Mutating a nanobody against a RelE/ParE family toxin

The target is a type II toxin-antitoxin system RelE/ParE family toxin from Bacteroidota.

Target sequence: MEVRFRNIYLEKLFQGIEIKKKPLYSEETVIGFKKAIIKIAMADNSVQLRKLKSLHFEALKGNRQGQYSIRVNKKYRLIFTFEQTQIVISEVVMIEELSNHYK

Starting nanobody, numbered sequentially along the chain: QVQLQESGGGLVQAGGSLRLSCAASGRTFSIYAVAWFRQTPGKEREFVAAISRSGSNTLYADSVKGRLTISRGNAKNTVSLQMNVLKPDDTAVYYCAALADREDGGLAYWGQGTQVTVSS

The two are predicted to dock like this:
Amino acid sequence: MEVRFRNIYLEKLFQGIEIKKKPLYSEETVIGFKKAIIKIAMADNSVQLRKLKSLHFEALKGNRQGQYSIRVNKKYRLIFTFEQTQIVISEVVMIEELSNHYK
Amino acid sequence: QVQLQESGGGLVQAGGSLRLSCAASGRTFSIYAVAWFRQTPGKEREFVAAISRSGSNTLYADSVKGRLTISRGNAKNTVSLQMNVLKPDDTAVYYCAALADREDGGLAYWGQGTQVTVSS
Repeated sequence: MEVRFRNIYLEKLFQGIEIKKKPLYSEETVIGFKKAIIKIAMADNSVQLRKLKSLHFEALKGNRQGQYSIRVNKKYRLIFTFEQTQIVISEVVMIEELSNHYK
Repeated sequence: QVQLQESGGGLVQAGGSLRLSCAASGRTFSIYAVAWFRQTPGKEREFVAAISRSGSNTLYADSVKGRLTISRGNAKNTVSLQMNVLKPDDTAVYYCAALADREDGGLAYWGQGTQVTVSS
């Protein structure tokens, strides 16, 4: 599936472009992020993407309804949307940020 | 258990072309999406290009867009990387990878690599 980045920091991170600012993510998380992007992009369609058990594909709810997530590592998930035939990458967030809240 | 072997590397002048091939044994290549990575000494492997199982989807790093083309011939159990307008910065060891949903969490089964050297 075609991948596009809404987040310029993540786009630079994927491309290996040097970022002079303080890193937002550990080297381990960057490696997991790159692997996740490649796995998403190589799925022929969303049905195939959902079959990749290691990714832990989820549809988000509440204030993130319409967004989806997959696993980056034990601590982080990749957040994206489907726009026409494209996957649009928006965030890499901690799992705790995605926990269902009383709100 | 797929085993991968790259070929087609070598020395080429800047502006030249090379065609890399990745051949699979042990299992049919058609069940895998395939990617090319490259590595220079002292650096981590850099993503170059990938192609889906069906060949309907490709992904390229920005540094290679318009110069490199990934393709697959599932009947011959191979994936190719056509490299045009080569630059000295393209000098690296190139690895093919059969992308897999591995139980150990790994990304892929890897080949041994083939050296590409681009002289100015």

Every structure and outcome here is a computed prediction, and none has been measured.

Do leucine in place of Asn57, isoleucine in place of Asp101 and serine in place of Gly106 make the nanobody a better or a worse binder?

Result: A far worse binder, by prediction. In the parent sequence, CDR2's Asn57 hydrogen-bonds to target Asp44, and CDR3's Asp101 to target Lys53 and Ser54. Greasy side chains cannot make those bonds, which may be why the variant finds no reliable pose.

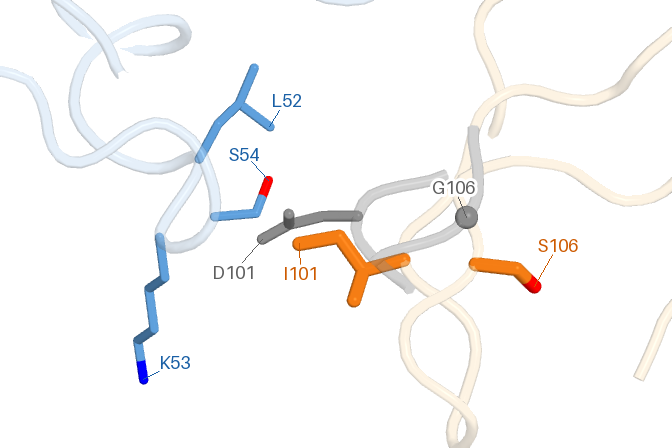
Isoleucine 101 and serine 106 laid onto the earlier pose near target Leu52, Lys53 and Ser54, with old side chains gray, new ones orange and target residues blue. These views use one predicted model apiece and draw its polar contacts as dashes; some don't hold up in repeat predictions, and the text doesn't count them.

Is binding preserved, improved or reduced with threonine in place of Ser52, glutamate in place of Gly106 and arginine in place of Leu107?

Result: Predicted binding is reduced, and the pose is uncertain. The parent's Ser52 hydrogen-bonds to target Asp44, while its Leu107 rests against target Lys35 and Lys39. An arginine there could be repelled by those lysines.

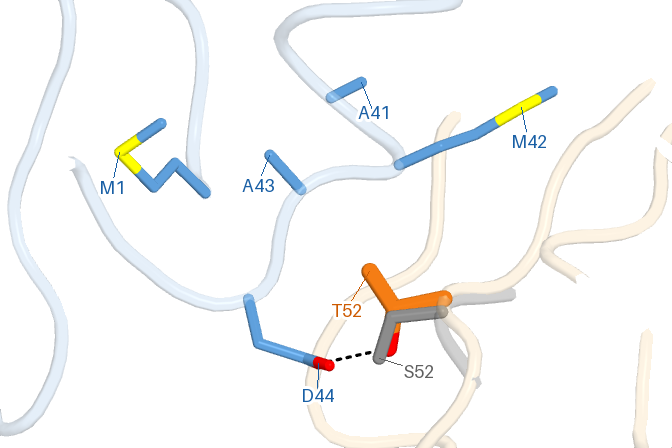
Threonine in place of Ser52, near target Met42 and Asp44.

Does arginine in place of Asn57 weaken or strengthen binding?

Result: Neither; the prediction holds about steady. Arg57 only grazes target Met1, Ala41 and Met42, and binder positions 52, 54 and 57 lose their hydrogen bonds to target Asp44. New CDR3 contacts with target Lys39 and Lys53 may compensate. The parent sequence stays.

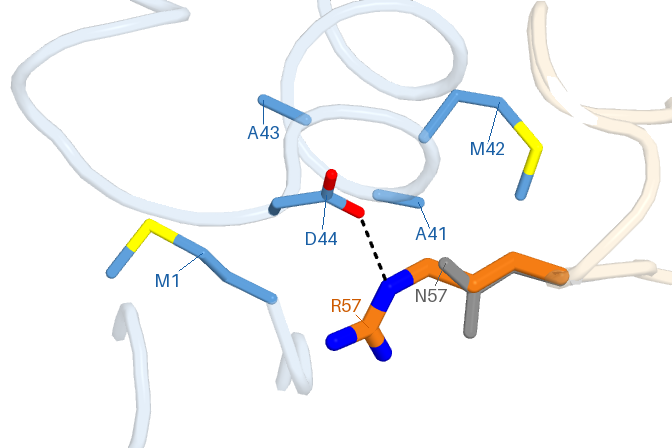
Arginine in place of Asn57 near target Met42 and Asp44, with the old binder laid onto the new pose.

Does serine in place of Asp101 give a better or a worse binder?

Result: A worse one, as modelled, with no dependable pose. Asp101 lies against target Leu52 and hydrogen-bonds to the backbone of target Lys53 and Ser54. Serine is shorter and uncharged, so it probably cannot reproduce a grip that this parent seems to need.

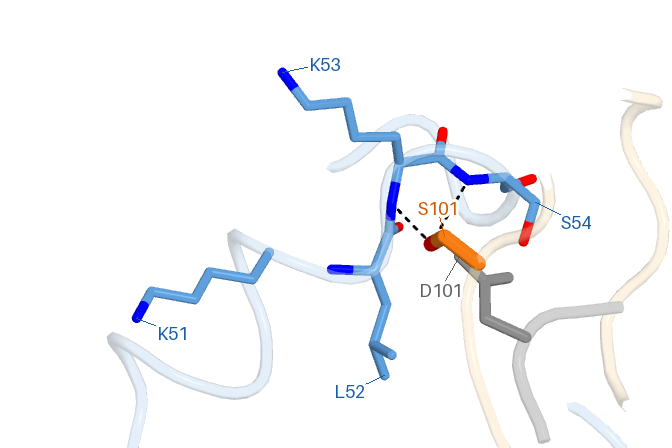
Serine in place of Asp101, near target Leu52, Lys53 and Ser54.

Is binding preserved, improved or reduced with aspartate in place of Ser52, serine in place of Arg53 and lysine in place of Gly106?

Result: Greatly reduced, by prediction. No clear pose emerges, but charge offers a possible reason. The variant swaps a hydrogen-bond partner of target Asp44 for another acid and removes a nearby arginine.

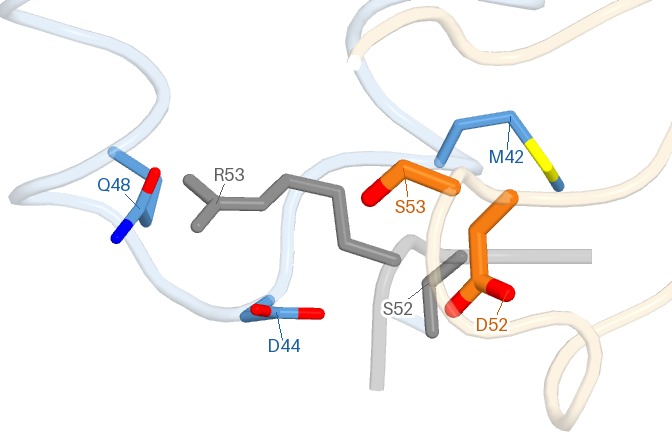
Aspartate 52 and serine 53, near target Met42, Asp44 and Gln48.

Do aspartate in place of Ser56, serine in place of Thr58, isoleucine in place of Leu59 and leucine in place of Gly106 weaken or strengthen binding?

Result: They weaken predicted binding and leave the pose unresolved. Ser56 is another partner of target Asp44, so an acid may again be repelled. Branching at position 59 could also disturb the leucine's fit against target Phe14 and Ala41.

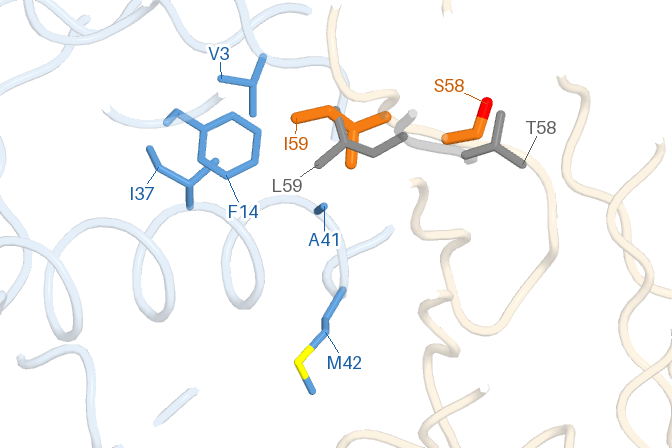
Isoleucine 59 and serine 58, near target Phe14, Ala41 and Met42.

Do leucine in place of Phe29, arginine in place of Asn57, threonine in place of Arg102 and glutamate in place of Gly106 make a better or a worse binder?

Result: A far better predicted binder, and the new parent sequence. The pose shifts, and Arg57 now lies against target Met42 and forms a salt bridge with target Asp44. The binder also gains backbone hydrogen bonds from Thr102 to target Ser54, Arg45 to target Lys34, and Ala100 to target Lys39, although its Ser52 releases target Asp44. Leu29 and Glu106 make no lasting contact. Since Arg57 alone was neutral, the credit belongs to the combination.

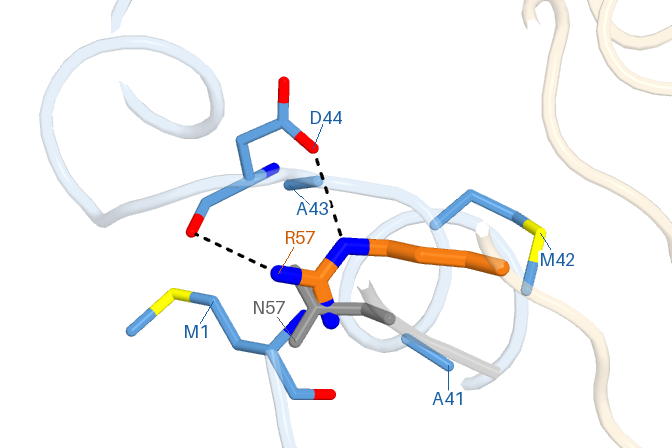
Arginine in place of Asn57, near target Met42, Ala43 and Asp44.

Is binding preserved, improved or reduced with valine in place of Ala35, phenylalanine in place of Arg57 and tyrosine in place of Leu59?

Result: Predicted binding is sharply reduced, with no trustworthy pose. Phenylalanine cannot form the salt bridge to target Asp44, and the larger residues at 35 and 59 may crowd target Ile38 and Phe14.

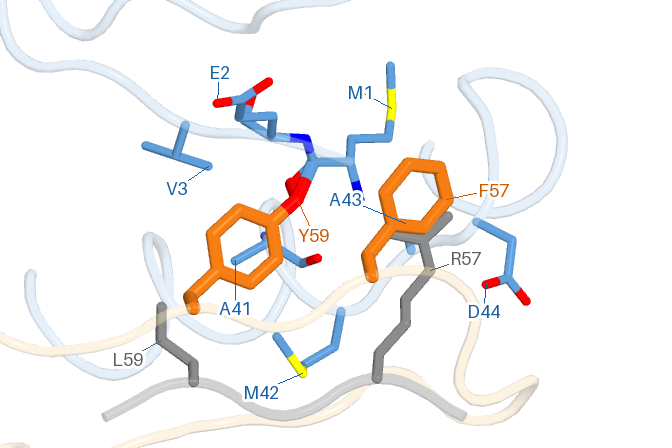
Phenylalanine 57 and tyrosine 59, near target Ala41, Met42 and Asp44.

Does aspartate in place of Ala108 weaken or strengthen binding?

Result: It strengthens predicted binding and joins the parent sequence. This CDR3 alanine only brushes Lys35, on a lysine-rich target helix, whereas aspartate sits against it and forms a salt bridge. Binder Trp110 also takes over from Leu107 in touching that lysine. With just one mutation, the gain can be assigned to Asp108, most likely through charge pairing.

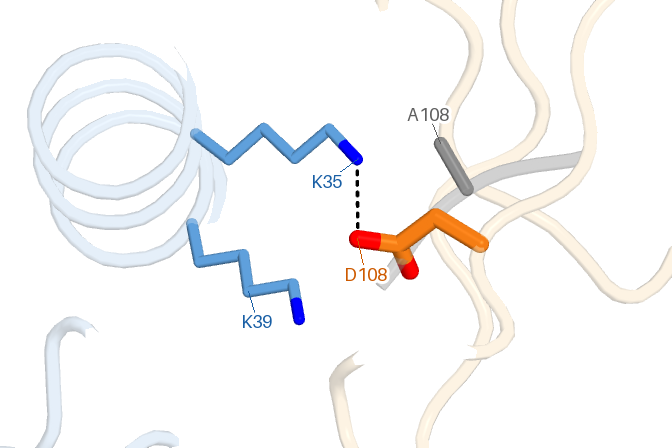
Aspartate in place of Ala108, near target Lys35 and Lys39.

Do proline in place of Ala100, alanine in place of Asp101 and aspartate in place of Leu107 make a better or a worse binder?

Result: A better one, by prediction, and all three carry forward. Their own contacts do not explain it: Ala101 gives up the hydrogen bonds to target Lys53 and Ser54, Pro100 makes only glancing contact, and Asp107 has no steady partner. Elsewhere, binder Ala33, Ala35 and Glu103 settle against target Met42, Ile38 and Lys51, respectively. Perhaps a reshaped CDR3 lets the nanobody seat better, making Asp101 dispensable in this setting.

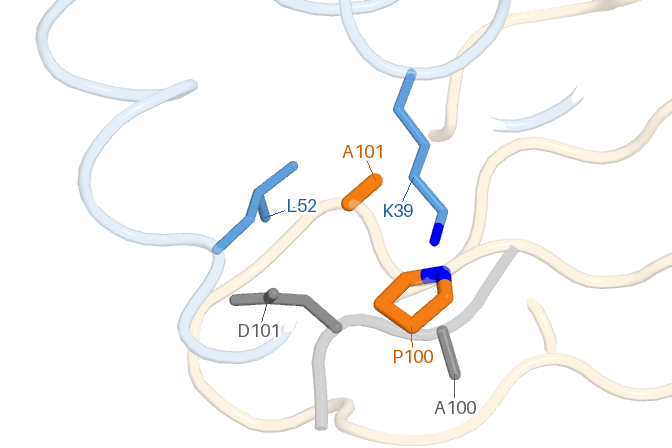
Alanine 101 and proline 100 near target Lys39 and Leu52, with the old binder laid onto the new pose.

Is binding preserved, improved or reduced with glycine in place of Leu59, glycine in place of Ala101 and lysine in place of Glu103?

Result: Reduced, as computed. Gly101 gains a backbone hydrogen bond to target Lys53, but Gly59 has no side chain to cover target Phe14. Position 103 also leaves target Lys51, plausibly because their charges now match.

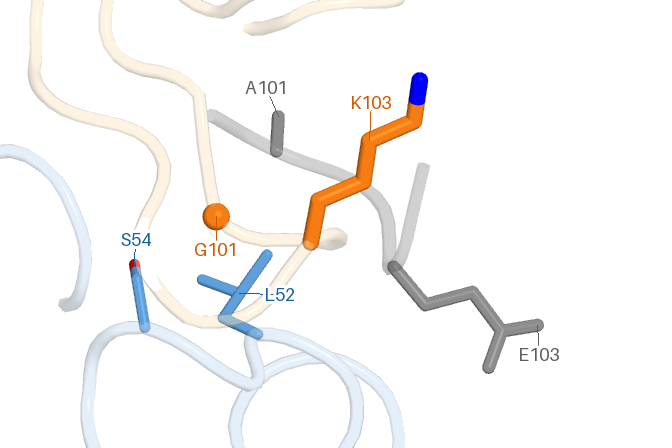
Glycine 101 and lysine 103 near target Leu52 and Ser54, with the old binder laid onto the new pose.

Does methionine in place of Ile51 weaken or strengthen binding?

Result: Neither; predicted binding is about the same, and the parent keeps Ile51. Both side chains only skim target Met42, so this CDR2 position seems to contribute little directly.

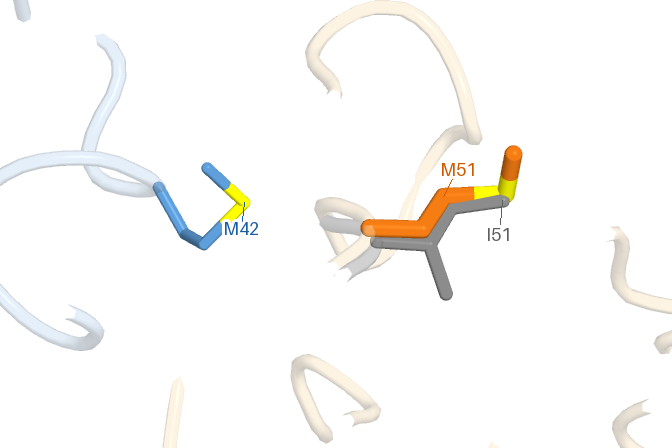
Methionine in place of Ile51, near target Met42.

Do tyrosine in place of Thr58, proline in place of Ala101 and histidine in place of Glu106 give a better or a worse binder?

Result: A worse predicted binder. None of the new residues makes a firm contact, while binder Ala35 loses target Ile38 and binder Glu103 loses target Lys51. A second consecutive proline may bend CDR3 unfavorably.

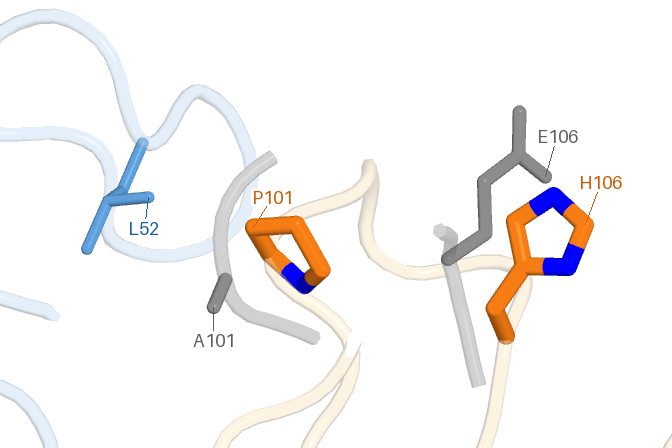
Proline 101 and histidine 106 near target Leu52, with the old binder laid onto the new pose.

Is binding preserved, improved or reduced with lysine in place of Ile51, asparagine in place of Ser52, alanine in place of Pro100 and glutamate in place of Asp108?

Result: Much reduced, in the prediction. The parent's Asp108 by now forms salt bridges with both target Lys35 and Lys39, but glutamate keeps only the first. Binder Leu99 also loses target Lys39, and binder Trp110 loses target Ile31. Side-chain length may matter at 108, though the other mutations could be responsible.

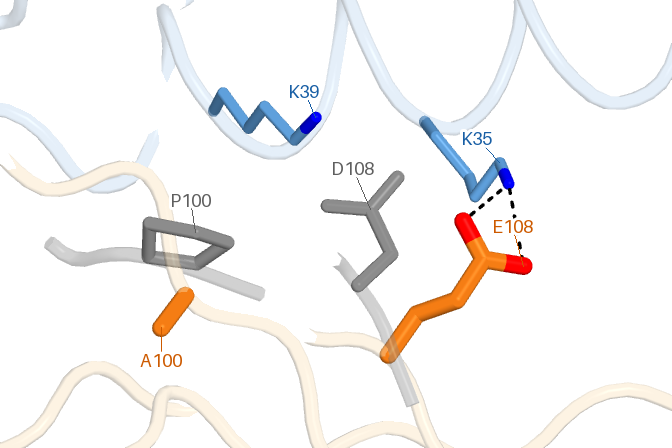
Glutamate 108 and alanine 100, near target Lys35 and Lys39.

Do threonine in place of Ala50, arginine in place of Ser52, phenylalanine in place of Leu99 and aspartate in place of Pro100 weaken or strengthen binding?

Result: They greatly weaken predicted binding, even though Arg52 forms a salt bridge with target Asp44. Phe99 keeps the leucine's contacts with target Lys35 and Ile38 but not Lys39, and binder Ala33 and Ala35 come away from target Met42 and Ile38. The added bulk may prop the surfaces apart.

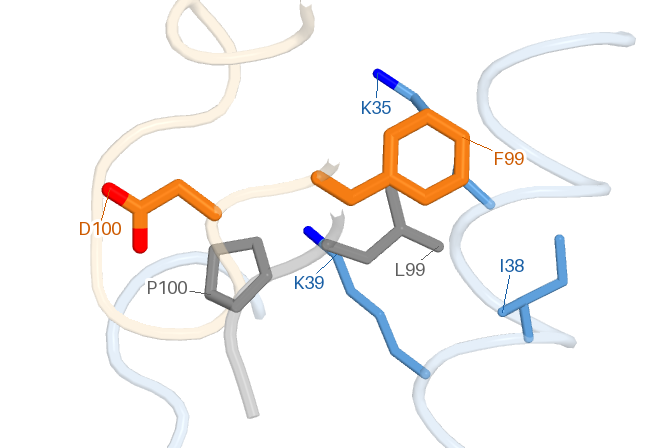
Phenylalanine 99 and aspartate 100, near target Lys35, Ile38 and Lys39.

Do tryptophan in place of Ser52, phenylalanine in place of Arg57, tyrosine in place of Leu99 and aspartate in place of Glu103 make a better or a worse binder?

Result: A far worse one, as modelled, with no settled pose. The variant removes Arg57's salt bridge and puts large rings where the parent already fits against target Met42 and Ile38. Either could be costly.

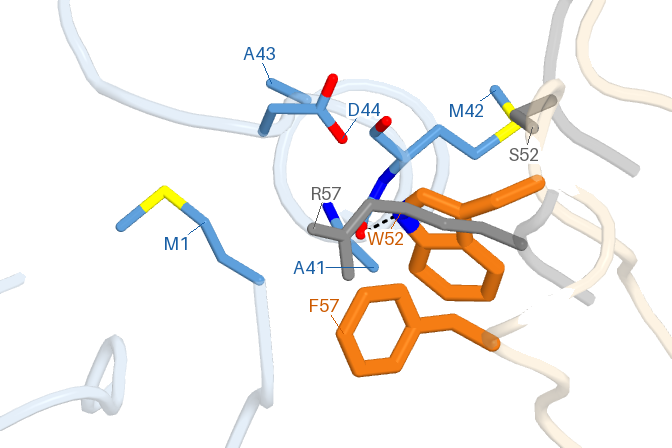
Phenylalanine 57 and tryptophan 52, near target Met42 and Asp44.

Is binding preserved, improved or reduced with isoleucine in place of Ser52, arginine in place of Thr58, valine in place of Leu59 and proline in place of Ala101?

Result: Predicted binding is heavily reduced, and no convincing pose appears. Isoleucine may crowd target Met42, and valine may fall short of target Phe14, but neither effect is isolated.

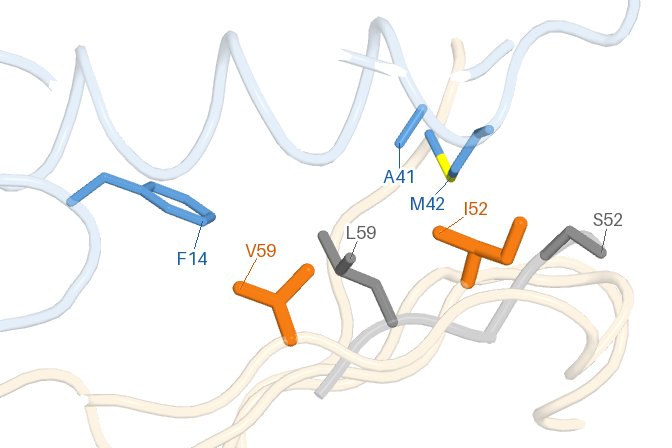
Valine 59 and isoleucine 52, near target Phe14, Ala41 and Met42.

Do valine in place of Ala50, tryptophan in place of Ile51 and phenylalanine in place of Ala101 weaken or strengthen binding?

Result: They weaken it, by prediction. Phe101 reaches target Lys39, Met42, Ala43, Gln48 and Leu52, where alanine only grazes Leu52. Yet binder Ala35 loses target Ile38 and binder Leu99 loses target Lys39, suggesting that the new contacts displace more useful ones.

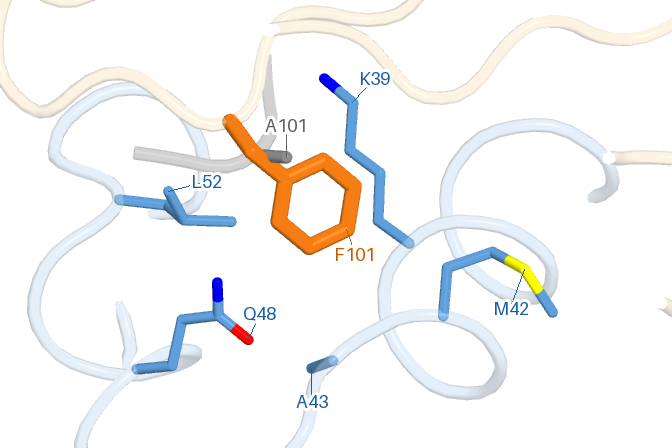
Phenylalanine in place of Ala101, near target Lys39, Met42, Gln48 and Leu52.

Do tyrosine in place of Ser52, glutamine in place of Pro100, tryptophan in place of Ala101 and lysine in place of Glu103 give a better or a worse binder?

Result: A far worse predicted binder. Trp101 spreads over target Lys39, Met42, Ala43 and Leu52, but binder Ala33, Ala35 and Ala50 all lose their hold on target Met42 or Ile38. Lys103 again leaves target Lys51. Bulk and like charge may both contribute.

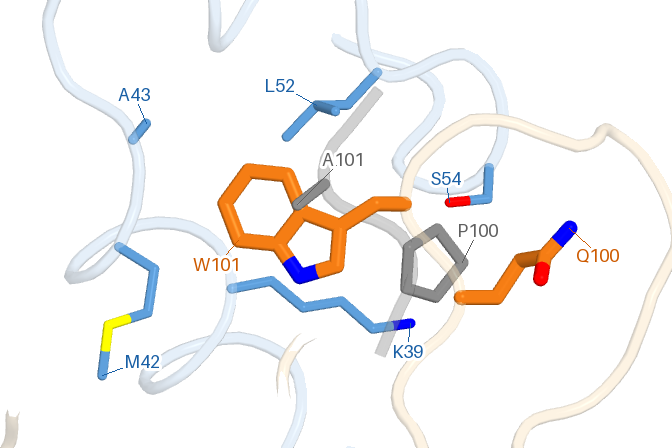
Tryptophan 101 and glutamine 100, near target Lys39, Met42 and Leu52.

The best design overall carries Leu29, Arg57, Pro100, Ala101, Thr102, Glu106, Asp107 and Asp108. It is predicted to bind far better than the starting nanobody, with a confidently modelled interface.

Final sequence: QVQLQESGGGLVQAGGSLRLSCAASGRTLSIYAVAWFRQTPGKEREFVAAISRSGSRTLYADSVKGRLTISRGNAKNTVSLQMNVLKPDDTAVYYCAALPATEDGEDDYWGQGTQVTVSS

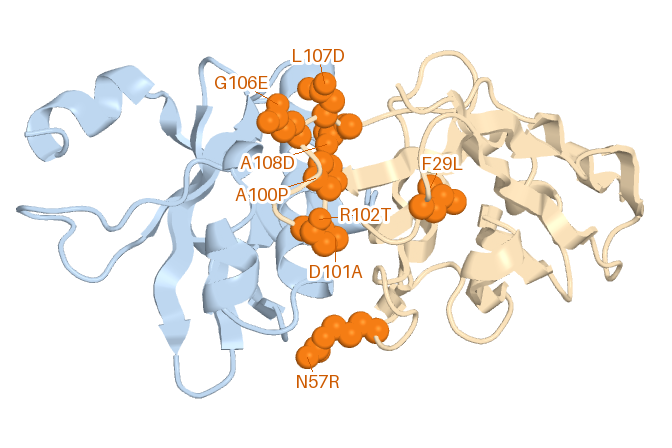
The final complex, with the target pale blue, the binder pale orange and side chains that differ from the start as orange spheres.

The predictions favor a close fit over the target's helical, nonpolar patch of Phe14, Ile38 and Met42. The binder covers it with small residues (Ala33, Ala35, Ala50 and Ser52), leucines at 59 and 99, and the framework rings of Phe37 and Phe47. Framework Arg45 and Trp110 extend the contact to target Ile31, and Asp62 meets target Gln15.

Around that patch, they favor opposite charges: arginine at binder position 57 for target Asp44, aspartate at 108 for target Lys35 and Lys39, and glutamate at 103 beside target Lys51. Asp108 is the only mutation that improves the prediction when tried alone. Arg57, Pro100 and Ala101 come as parts of successful combinations.

The predictions disfavor larger side chains at binder position 52, aromatic rings at 57, 99 or 101, replacing Leu59, and placing like charges near target Asp44 or the target's lysines. These warnings all come from variants with several mutations, so each is an inference. Extra contacts or another salt bridge do not appear to pay when the binder's small residues lose their fit against target Ile38 and Met42.